Client: The target is a GreA family transcription elongation factor from Oxalobacteraceae.

Target sequence: MKNERYLTQNDAATLSRIAEHLLRMGEVEINAGEQLIDIISTSIILPVDVQRKGYVTLYSTVSYSPVDTEEVRKLTIVCPQDANPQLALISALTPIGLALIGRKALTTVEVALPSKRVEKLKILDVTPLDSTMGELALS

Starting minibinder: NIEEIEERIQRYLKYQKRILRKIYRFIRKLEEAEDEEDARFARENIKFLIELFKLLMKNFRKFLKKVREYLEEKLQ

The two are predicted to dock like this:
């Protein structure tokens, strides 16, 4: 099973701006910027009017579980400046954020751990920001 | 230093080559499109990839300007 990433146009633009900024900074930030460019350049961009239900987007809330467990975990993927792990607001630049962004619900993704081990996670459900705000909030 | 400069240049070329190949792939998809939905899909991806190409080029031009300033300082 090959997992493609699908990004909304807004997320692709936002992630591109973050990557460009990181590429102008020091050596440590350059590595994160390059990882982000790899993700963006290999992603497929969704048309503006395509339903985003089921795709992990920035500011979406993701329910997931480690493979072969029943433990359910929940987090919201955000831009780095909005990260607050205590509130489960996890930066898109973390290993888990990079693994999840653009992925579909009901797929399995791999997360790189600090010890070079890989953890497999099943995405159970995704609640996008637009879904929680409704159409009236967009006007 | 020179090795860091070379590595940065090679990474830039790698990303630009990847983006160009993907643009060509979507251009062929656009040429082969049988309905407006497929054509729109290809055009939107092409548009984004062109903007990404421009963004990386702008970033690289700023890098080269810094390299020129560094070399001028070292030669004096």
């Amino acid at each position: 099973m090959k997992n493609e990433r699908y990004l909304t146009q807004n997320d692709a633009a936002t992630l591109s701006r973050i990557a460009e900024h990181l590429l102008r900074m020091g050596e440590v930030e350059i590595n994160a910027g390059e990882q982000l460019i790899d993700i963006i350049s290999t992603s497929i961009i969704l048309p503006v009017d395509v339903q985003r239900k089921g795709y992990v987007t920035l500011y979406s809330t993701v329910s997931y579980s480690p493979v072969d467990t029943e433990e359910v975990r929940k987090l919201t993927i955000v831009c780095p400046q909005d990260a607050n792990p205590q509130l489960a607001l996890i930066s898109a630049l973390t290993p888990i954020g990079l693994a999840l962004i653009g992925r579909k619900a009901l797929t399995t993704v791999e997360v790189a751990l600090p010890s070079k081990r890989v953890e497999k996670l099943k995405i159970l459900d995704v609640t996008p920001l637009d879904s929680t705000m409704g159409e009236l909030a967009l006007s | 230093n020179i090795e860091e400069i070379e590595e940065r240049i090679q990474r830039y070329l790698k990303y630009q080559k990847r983006i160009l190949r993907k643009i060509y792939r979507f251009i062929r998809k656009l040429e082969e499109a049988e309905d407006e939905e497929d054509a729109r899909f290809a055009r939107e991806n092409i548009k984004f990839l062109i903007e990404l190409f421009k963004l990386l080029m702008k970033n690289f031009r700023k890098f080269l300007k810094k390299v020129r300033e560094y070399l001028e300082e070292k030669l004096q």

Consultant: Nothing here is measured in a lab; structures and outcomes alike come from a computer model's predictions of the interface.

Client: What does F48W do in the binder's second helix?

Consultant: It is predicted to be very harmful. F48 nestles against the target's A12, I40 and I45, whereas the tryptophan variant cannot be placed reliably on the target. The larger ring may not fit this hydrophobic patch. The starting design remains our template, the best design so far.

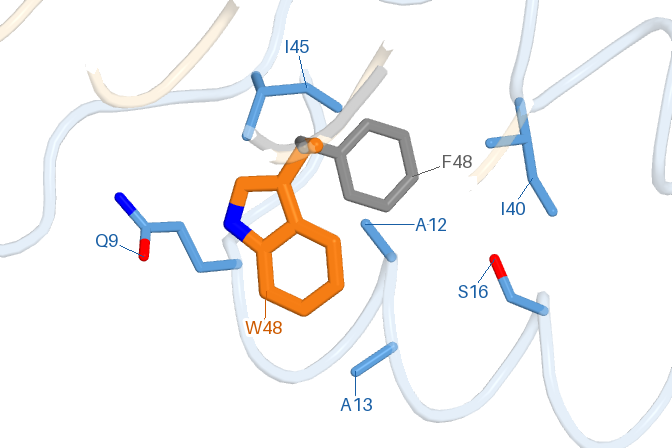
F48W near target Q9, A12, I40 and I45, with the old side chain gray, the new one orange and target residues blue. Here and below, any dashes link polar atoms that lie close in one sampled model; a bond that most other predictions lack is treated as absent in the text.

Client: How about N59Q, further along that helix?

Consultant: Predicted affinity rises. Both amides touch the target's L23, but with glutamine present, the binder's neighboring K58 gains a salt bridge to target E20. The longer side chain may let this stretch of helix settle more favorably. This candidate becomes the template.

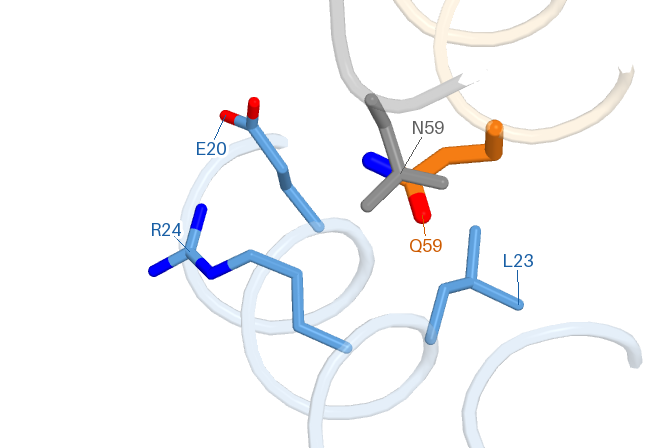
N59Q beside target E20, L23 and R24.

Client: And R18K, in the first helix?

Consultant: That scores far below the template. R18 forms a salt bridge with target D38, hydrogen bonds to the D38 backbone and to S41, and lies against S41 and T42. With lysine, the model finds no convincing arrangement. Charge alone seems insufficient, perhaps because arginine's broad guanidinium group can serve several partners at once.

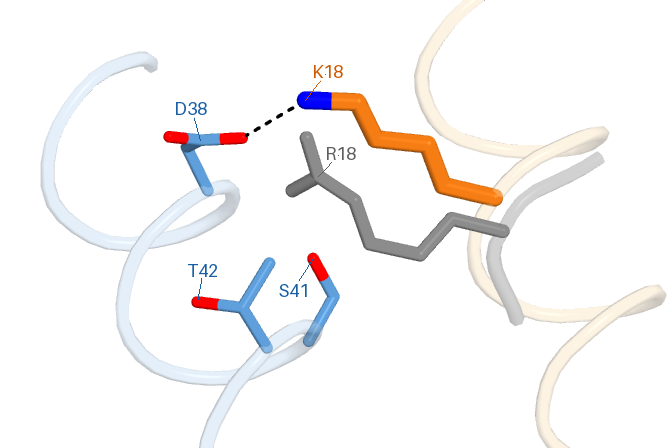
R18K with target D38, S41 and T42.

Client: What happens to F48W now that the template carries Q59?

Consultant: Again, predicted affinity falls sharply. Phenylalanine still meets target A12, I40 and I45 in the template, and tryptophan again leaves the docking uncertain. The change at position 59 evidently makes no room for it.

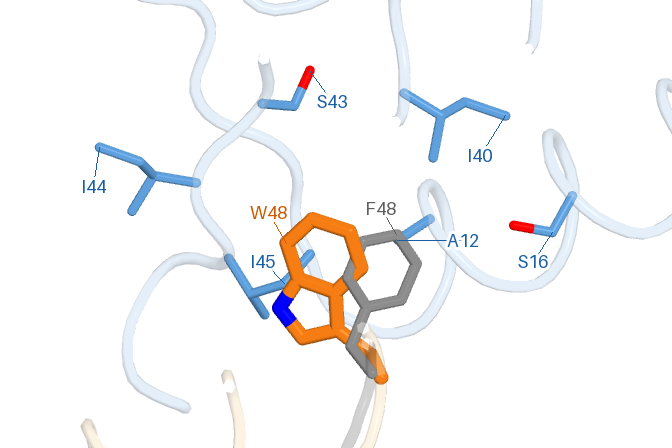
F48W laid onto the template's pose, near target A12, I40 and I45.

Client: What is the effect of R11E in the first helix?

Consultant: It is expected to reduce affinity greatly. R11 pairs with the target's E34 in a salt bridge. The variant has no dependable modelled position, but glutamate would plausibly turn that attraction into repulsion.

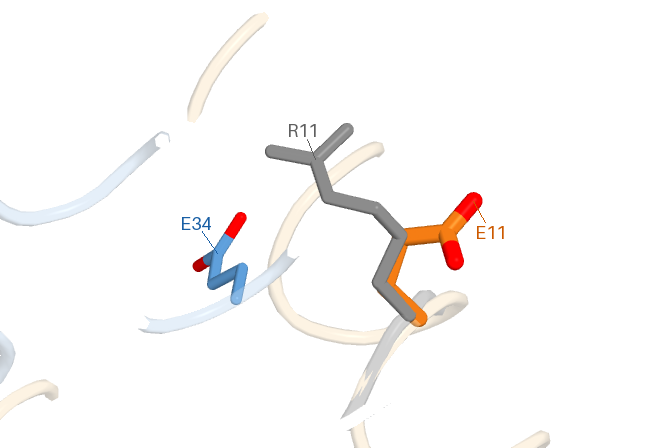
R11E laid onto the template's pose, next to target E34.

Client: And K22E, on the same helix?

Consultant: This replacement is predicted to be very harmful. K22 donates hydrogen bonds to the backbone of target S41 and S43, where a helix gives way to a loop. Glutamate cannot donate to backbone oxygens and may repel them, which could explain why no reliable complex emerges.

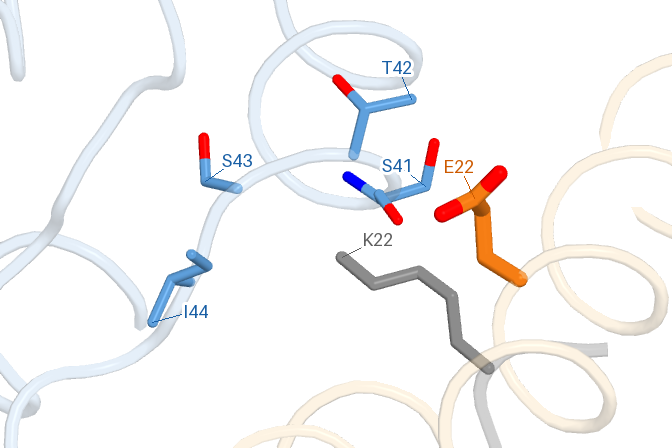
K22E near target S41, T42, S43 and I44.

Client: How does L55F fare in the second helix?

Consultant: It scores far below the template. Leucine rests on target S16 and E20; phenylalanine keeps E20 but trades S16 for I37. The binder's E44 gains a hydrogen bond to the target's V48 backbone, while R18 loses its bond to the D38 backbone and K58 its salt bridge to E20. Such scattered changes suggest that the bulky ring shifts the whole binder.

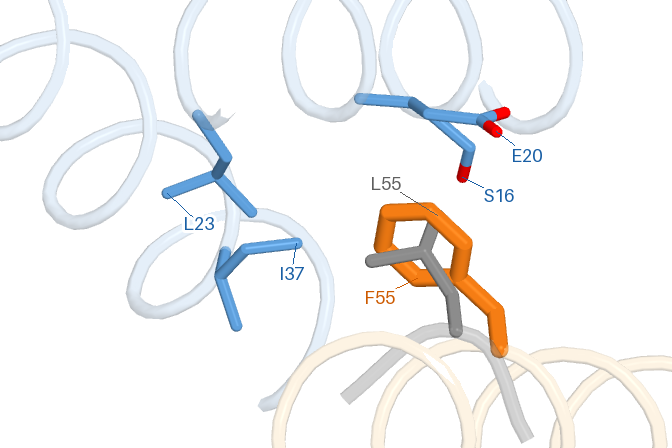
L55F among target S16, E20, L23 and I37.

Client: What about R8H, early in the first helix?

Consultant: Predicted affinity falls steeply. In the template, R8 lies against target I30 and forms a salt bridge with E34. Histidine, shorter and mostly neutral, only grazes E34, and the binder's R18 also loses its hydrogen bond to the target's D38 backbone. Reach and charge both seem to matter here.

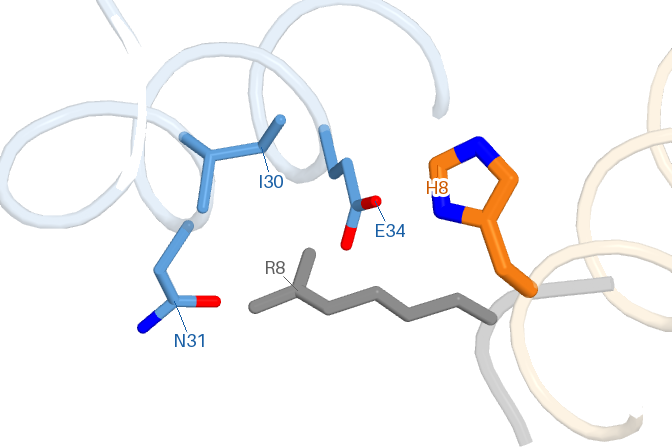
R8H with target I30, N31 and E34.

Client: And R8L?

Consultant: Leucine is also expected to reduce affinity greatly, and it leaves the binder's placement unresolved. It could in principle offer target I30 a hydrophobic partner, but it has no charge with which to replace arginine's salt bridge to E34.

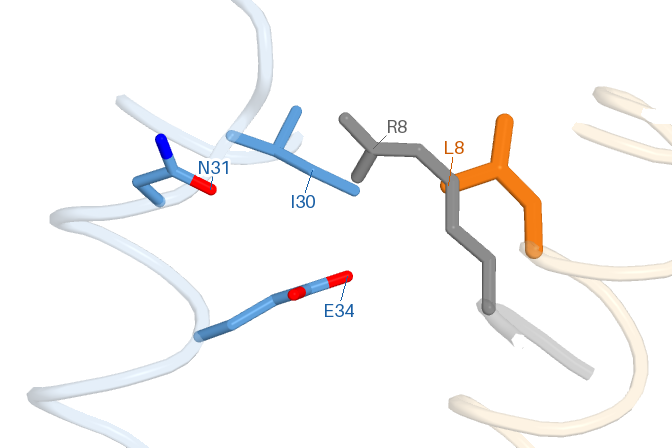
R8L beside target I30, N31 and E34.

Client: What does R8A give?

Consultant: A large fall in predicted affinity, with no trustworthy docking. A methyl group is unlikely to reach target I30 and cannot pair with E34. Since a small residue fares badly too, the likely problem across these variants is the loss of arginine's interactions rather than crowding.

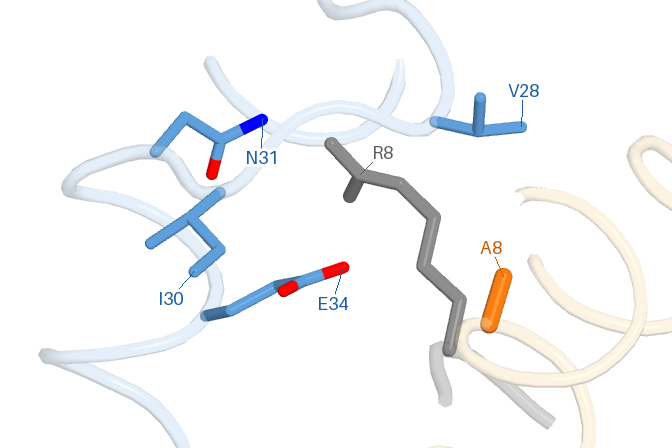
R8A near target V28, I30, N31 and E34.

Client: How does F48Y compare with the template?

Consultant: It scores far below it, and the model cannot settle on a complex. Tyrosine adds only a hydroxyl to the ring that meets target A12, I40 and I45. Taken with tryptophan, this suggests a snug site that tolerates neither extra size nor a polar group.

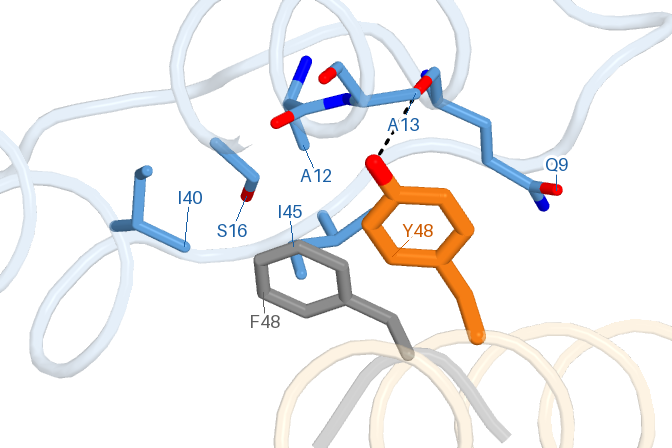
F48Y among target Q9, A12, I40 and I45.

Client: What about F41L in the second helix?

Consultant: It is predicted to be harmful, though less so than F48Y. Leucine keeps phenylalanine's contacts with I44 and P47 in the target's loop. The binder's K22 gains contact with target S41, and R40 gains contact with P47 and a hydrogen bond to the V48 backbone. However, binder R8 loses its salt bridge to E34, and Y15 loses its bond to the E34 backbone and its contact with D38. The smaller side chain may tip the binder toward the loop at the first helix's expense.

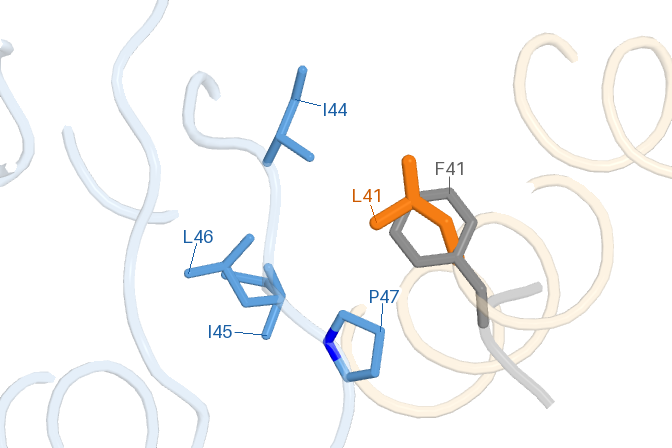
F41L against target I44, I45, L46 and P47.

Client: And L56N, in the same helix?

Consultant: Predicted affinity falls a long way. L56 makes a hydrophobic contact with target I37, and with asparagine no credible complex is found. A shorter, polar amide is probably a poor partner for isoleucine, which offers its side chain no hydrogen bonds.

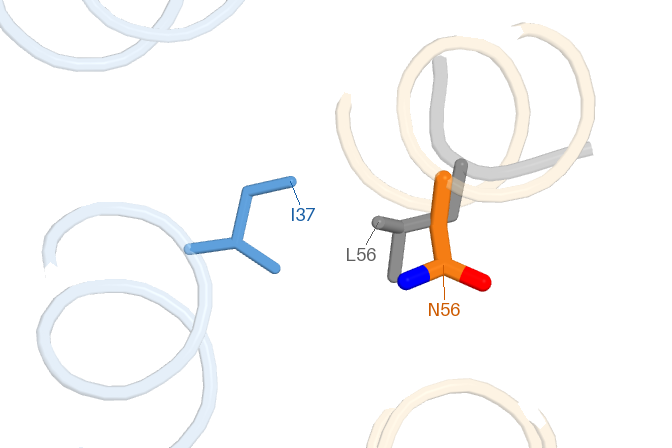
L56N next to target I37.

Client: What is the outcome for L55R?

Consultant: It is predicted to be very harmful. Arginine forms a salt bridge with target E20 but gives up leucine's close fit against S16 and E20. Elsewhere, binder Q59 gains contact with E20, and E44 with P47 and the V48 backbone, while L52 loses touch with target S41. As with phenylalanine, a larger residue seems to displace the binder, and a new salt bridge does not make up for it.

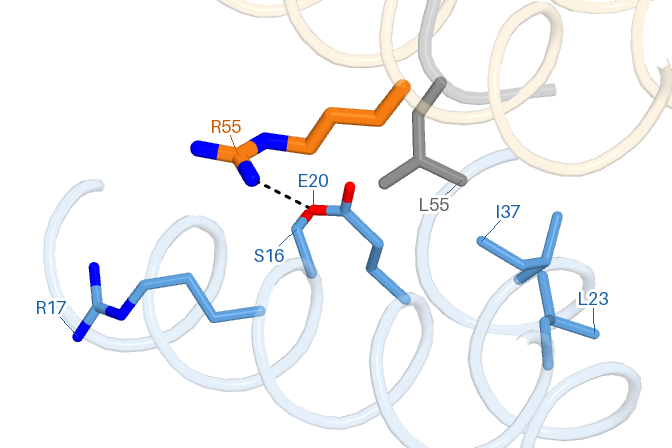
L55R with target S16, E20, L23 and I37.

Client: How does K22R do?

Consultant: This candidate scores above the template. Arginine keeps lysine's hydrogen bonds to the backbone of target S41 and S43 and adds contact with T42. In contrast to glutamate, it preserves a positive donor, and its broader tip probably covers the helix end better. The template now carries N59Q+K22R.

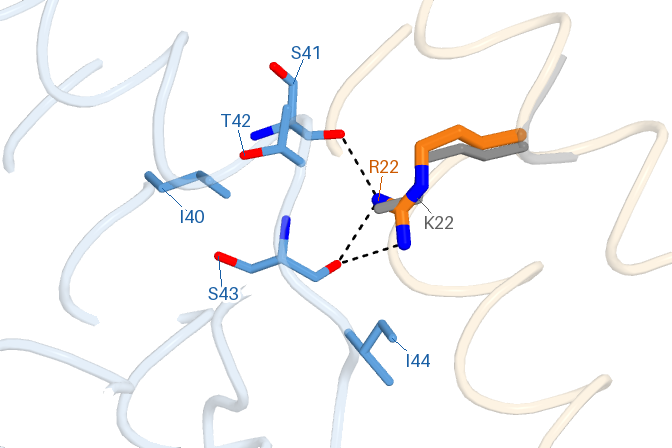
K22R near target S41, T42, S43 and I44.

Client: What about E44T in the second helix?

Consultant: It is expected to enhance affinity. Glutamate hydrogen bonds to target Q9; threonine gives up that bond and instead fits against Q9, I45 and P47. A compact, uncharged side chain with a methyl group seems better suited to this partly hydrophobic surface. The replacement joins the template.

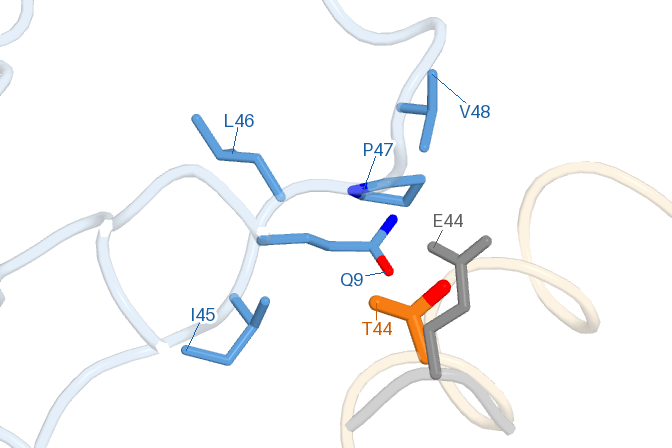
E44T among target Q9, I45, L46 and P47.

Client: And R18Y?

Consultant: Predicted affinity falls sharply. Tyrosine still lies against target S41 and T42, but the salt bridge to D38 and the hydrogen bonds to the D38 backbone and S41 are gone. Together with lysine, it suggests that this site needs arginine's combination of charge and hydrogen bonding.

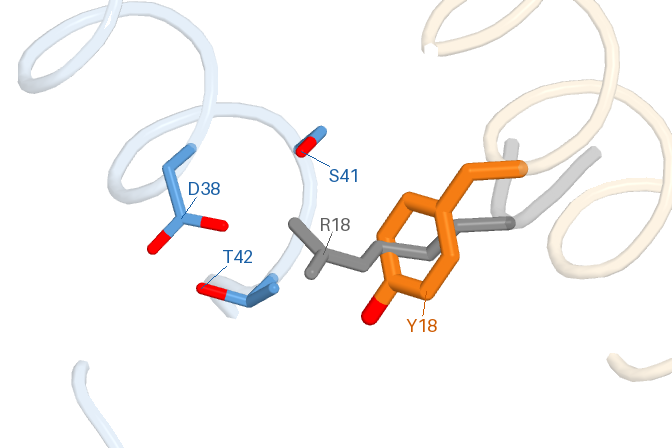
R18Y beside target D38, S41 and T42.

Client: What does R40E do in the second helix?

Consultant: It is predicted to be harmless, scoring about level with the template. R40 touches target P47 and forms a salt bridge with D49, while glutamate merely brushes P47. The contacts do not explain why the loss costs so little, though a bridge at the interface's edge may be weakened by water. The template keeps R40.

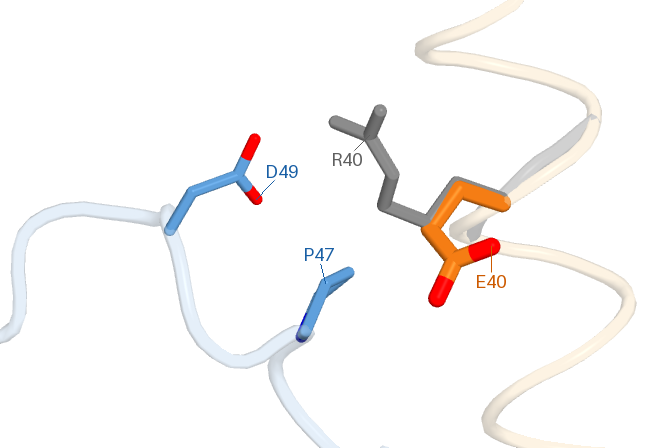
R40E near target P47 and D49.

Client: Which design comes out best overall?

Consultant: The one with N59Q+K22R+E44T. It scores far above the starting design, and its interface is modelled with confidence.

Final sequence: NIEEIEERIQRYLKYQKRILRRIYRFIRKLEEAEDEEDARFARTNIKFLIELFKLLMKQFRKFLKKVREYLEEKLQ

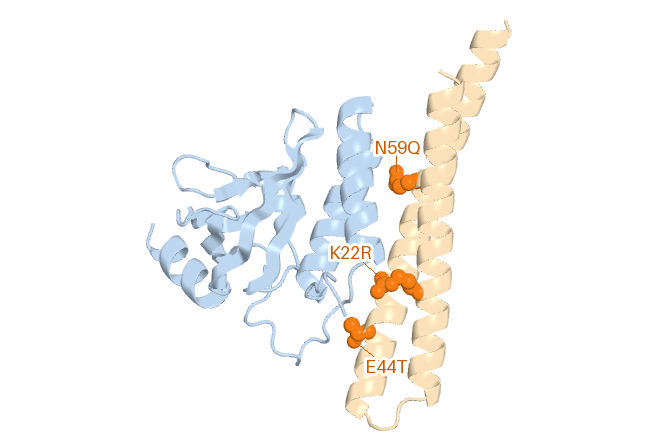
The whole final complex, with the target pale blue, the binder pale orange and side chains that differ from the start as orange spheres.

Client: So what does this target want from a binder?

Consultant: On the binder's first helix, the predictions favor arginines: R8 and R11 facing target E34, R18 engaging D38 and S41, and R22 bonding to the backbone of S41 and S43. Between them, binder Y15 lies across target E34, I37 and D38, though it is not varied here.

On the second helix, they favor closely fitted hydrophobic residues: F48 against target A12, I40 and I45, F41 against I44 and P47, L55 against S16 and E20, and L56 against I37. Compact threonine is preferred to glutamate at binder position 44, and glutamine to asparagine at 59, beside target L23.

The predictions argue against acidic residues at binder positions 11 and 22, giving up arginine at 8 or 18, enlarging 48 or 55, shrinking 41, and making 56 polar. A salt bridge is no guarantee of predicted affinity: gaining one at 55 does not rescue that candidate, and losing the one at 40 makes little difference.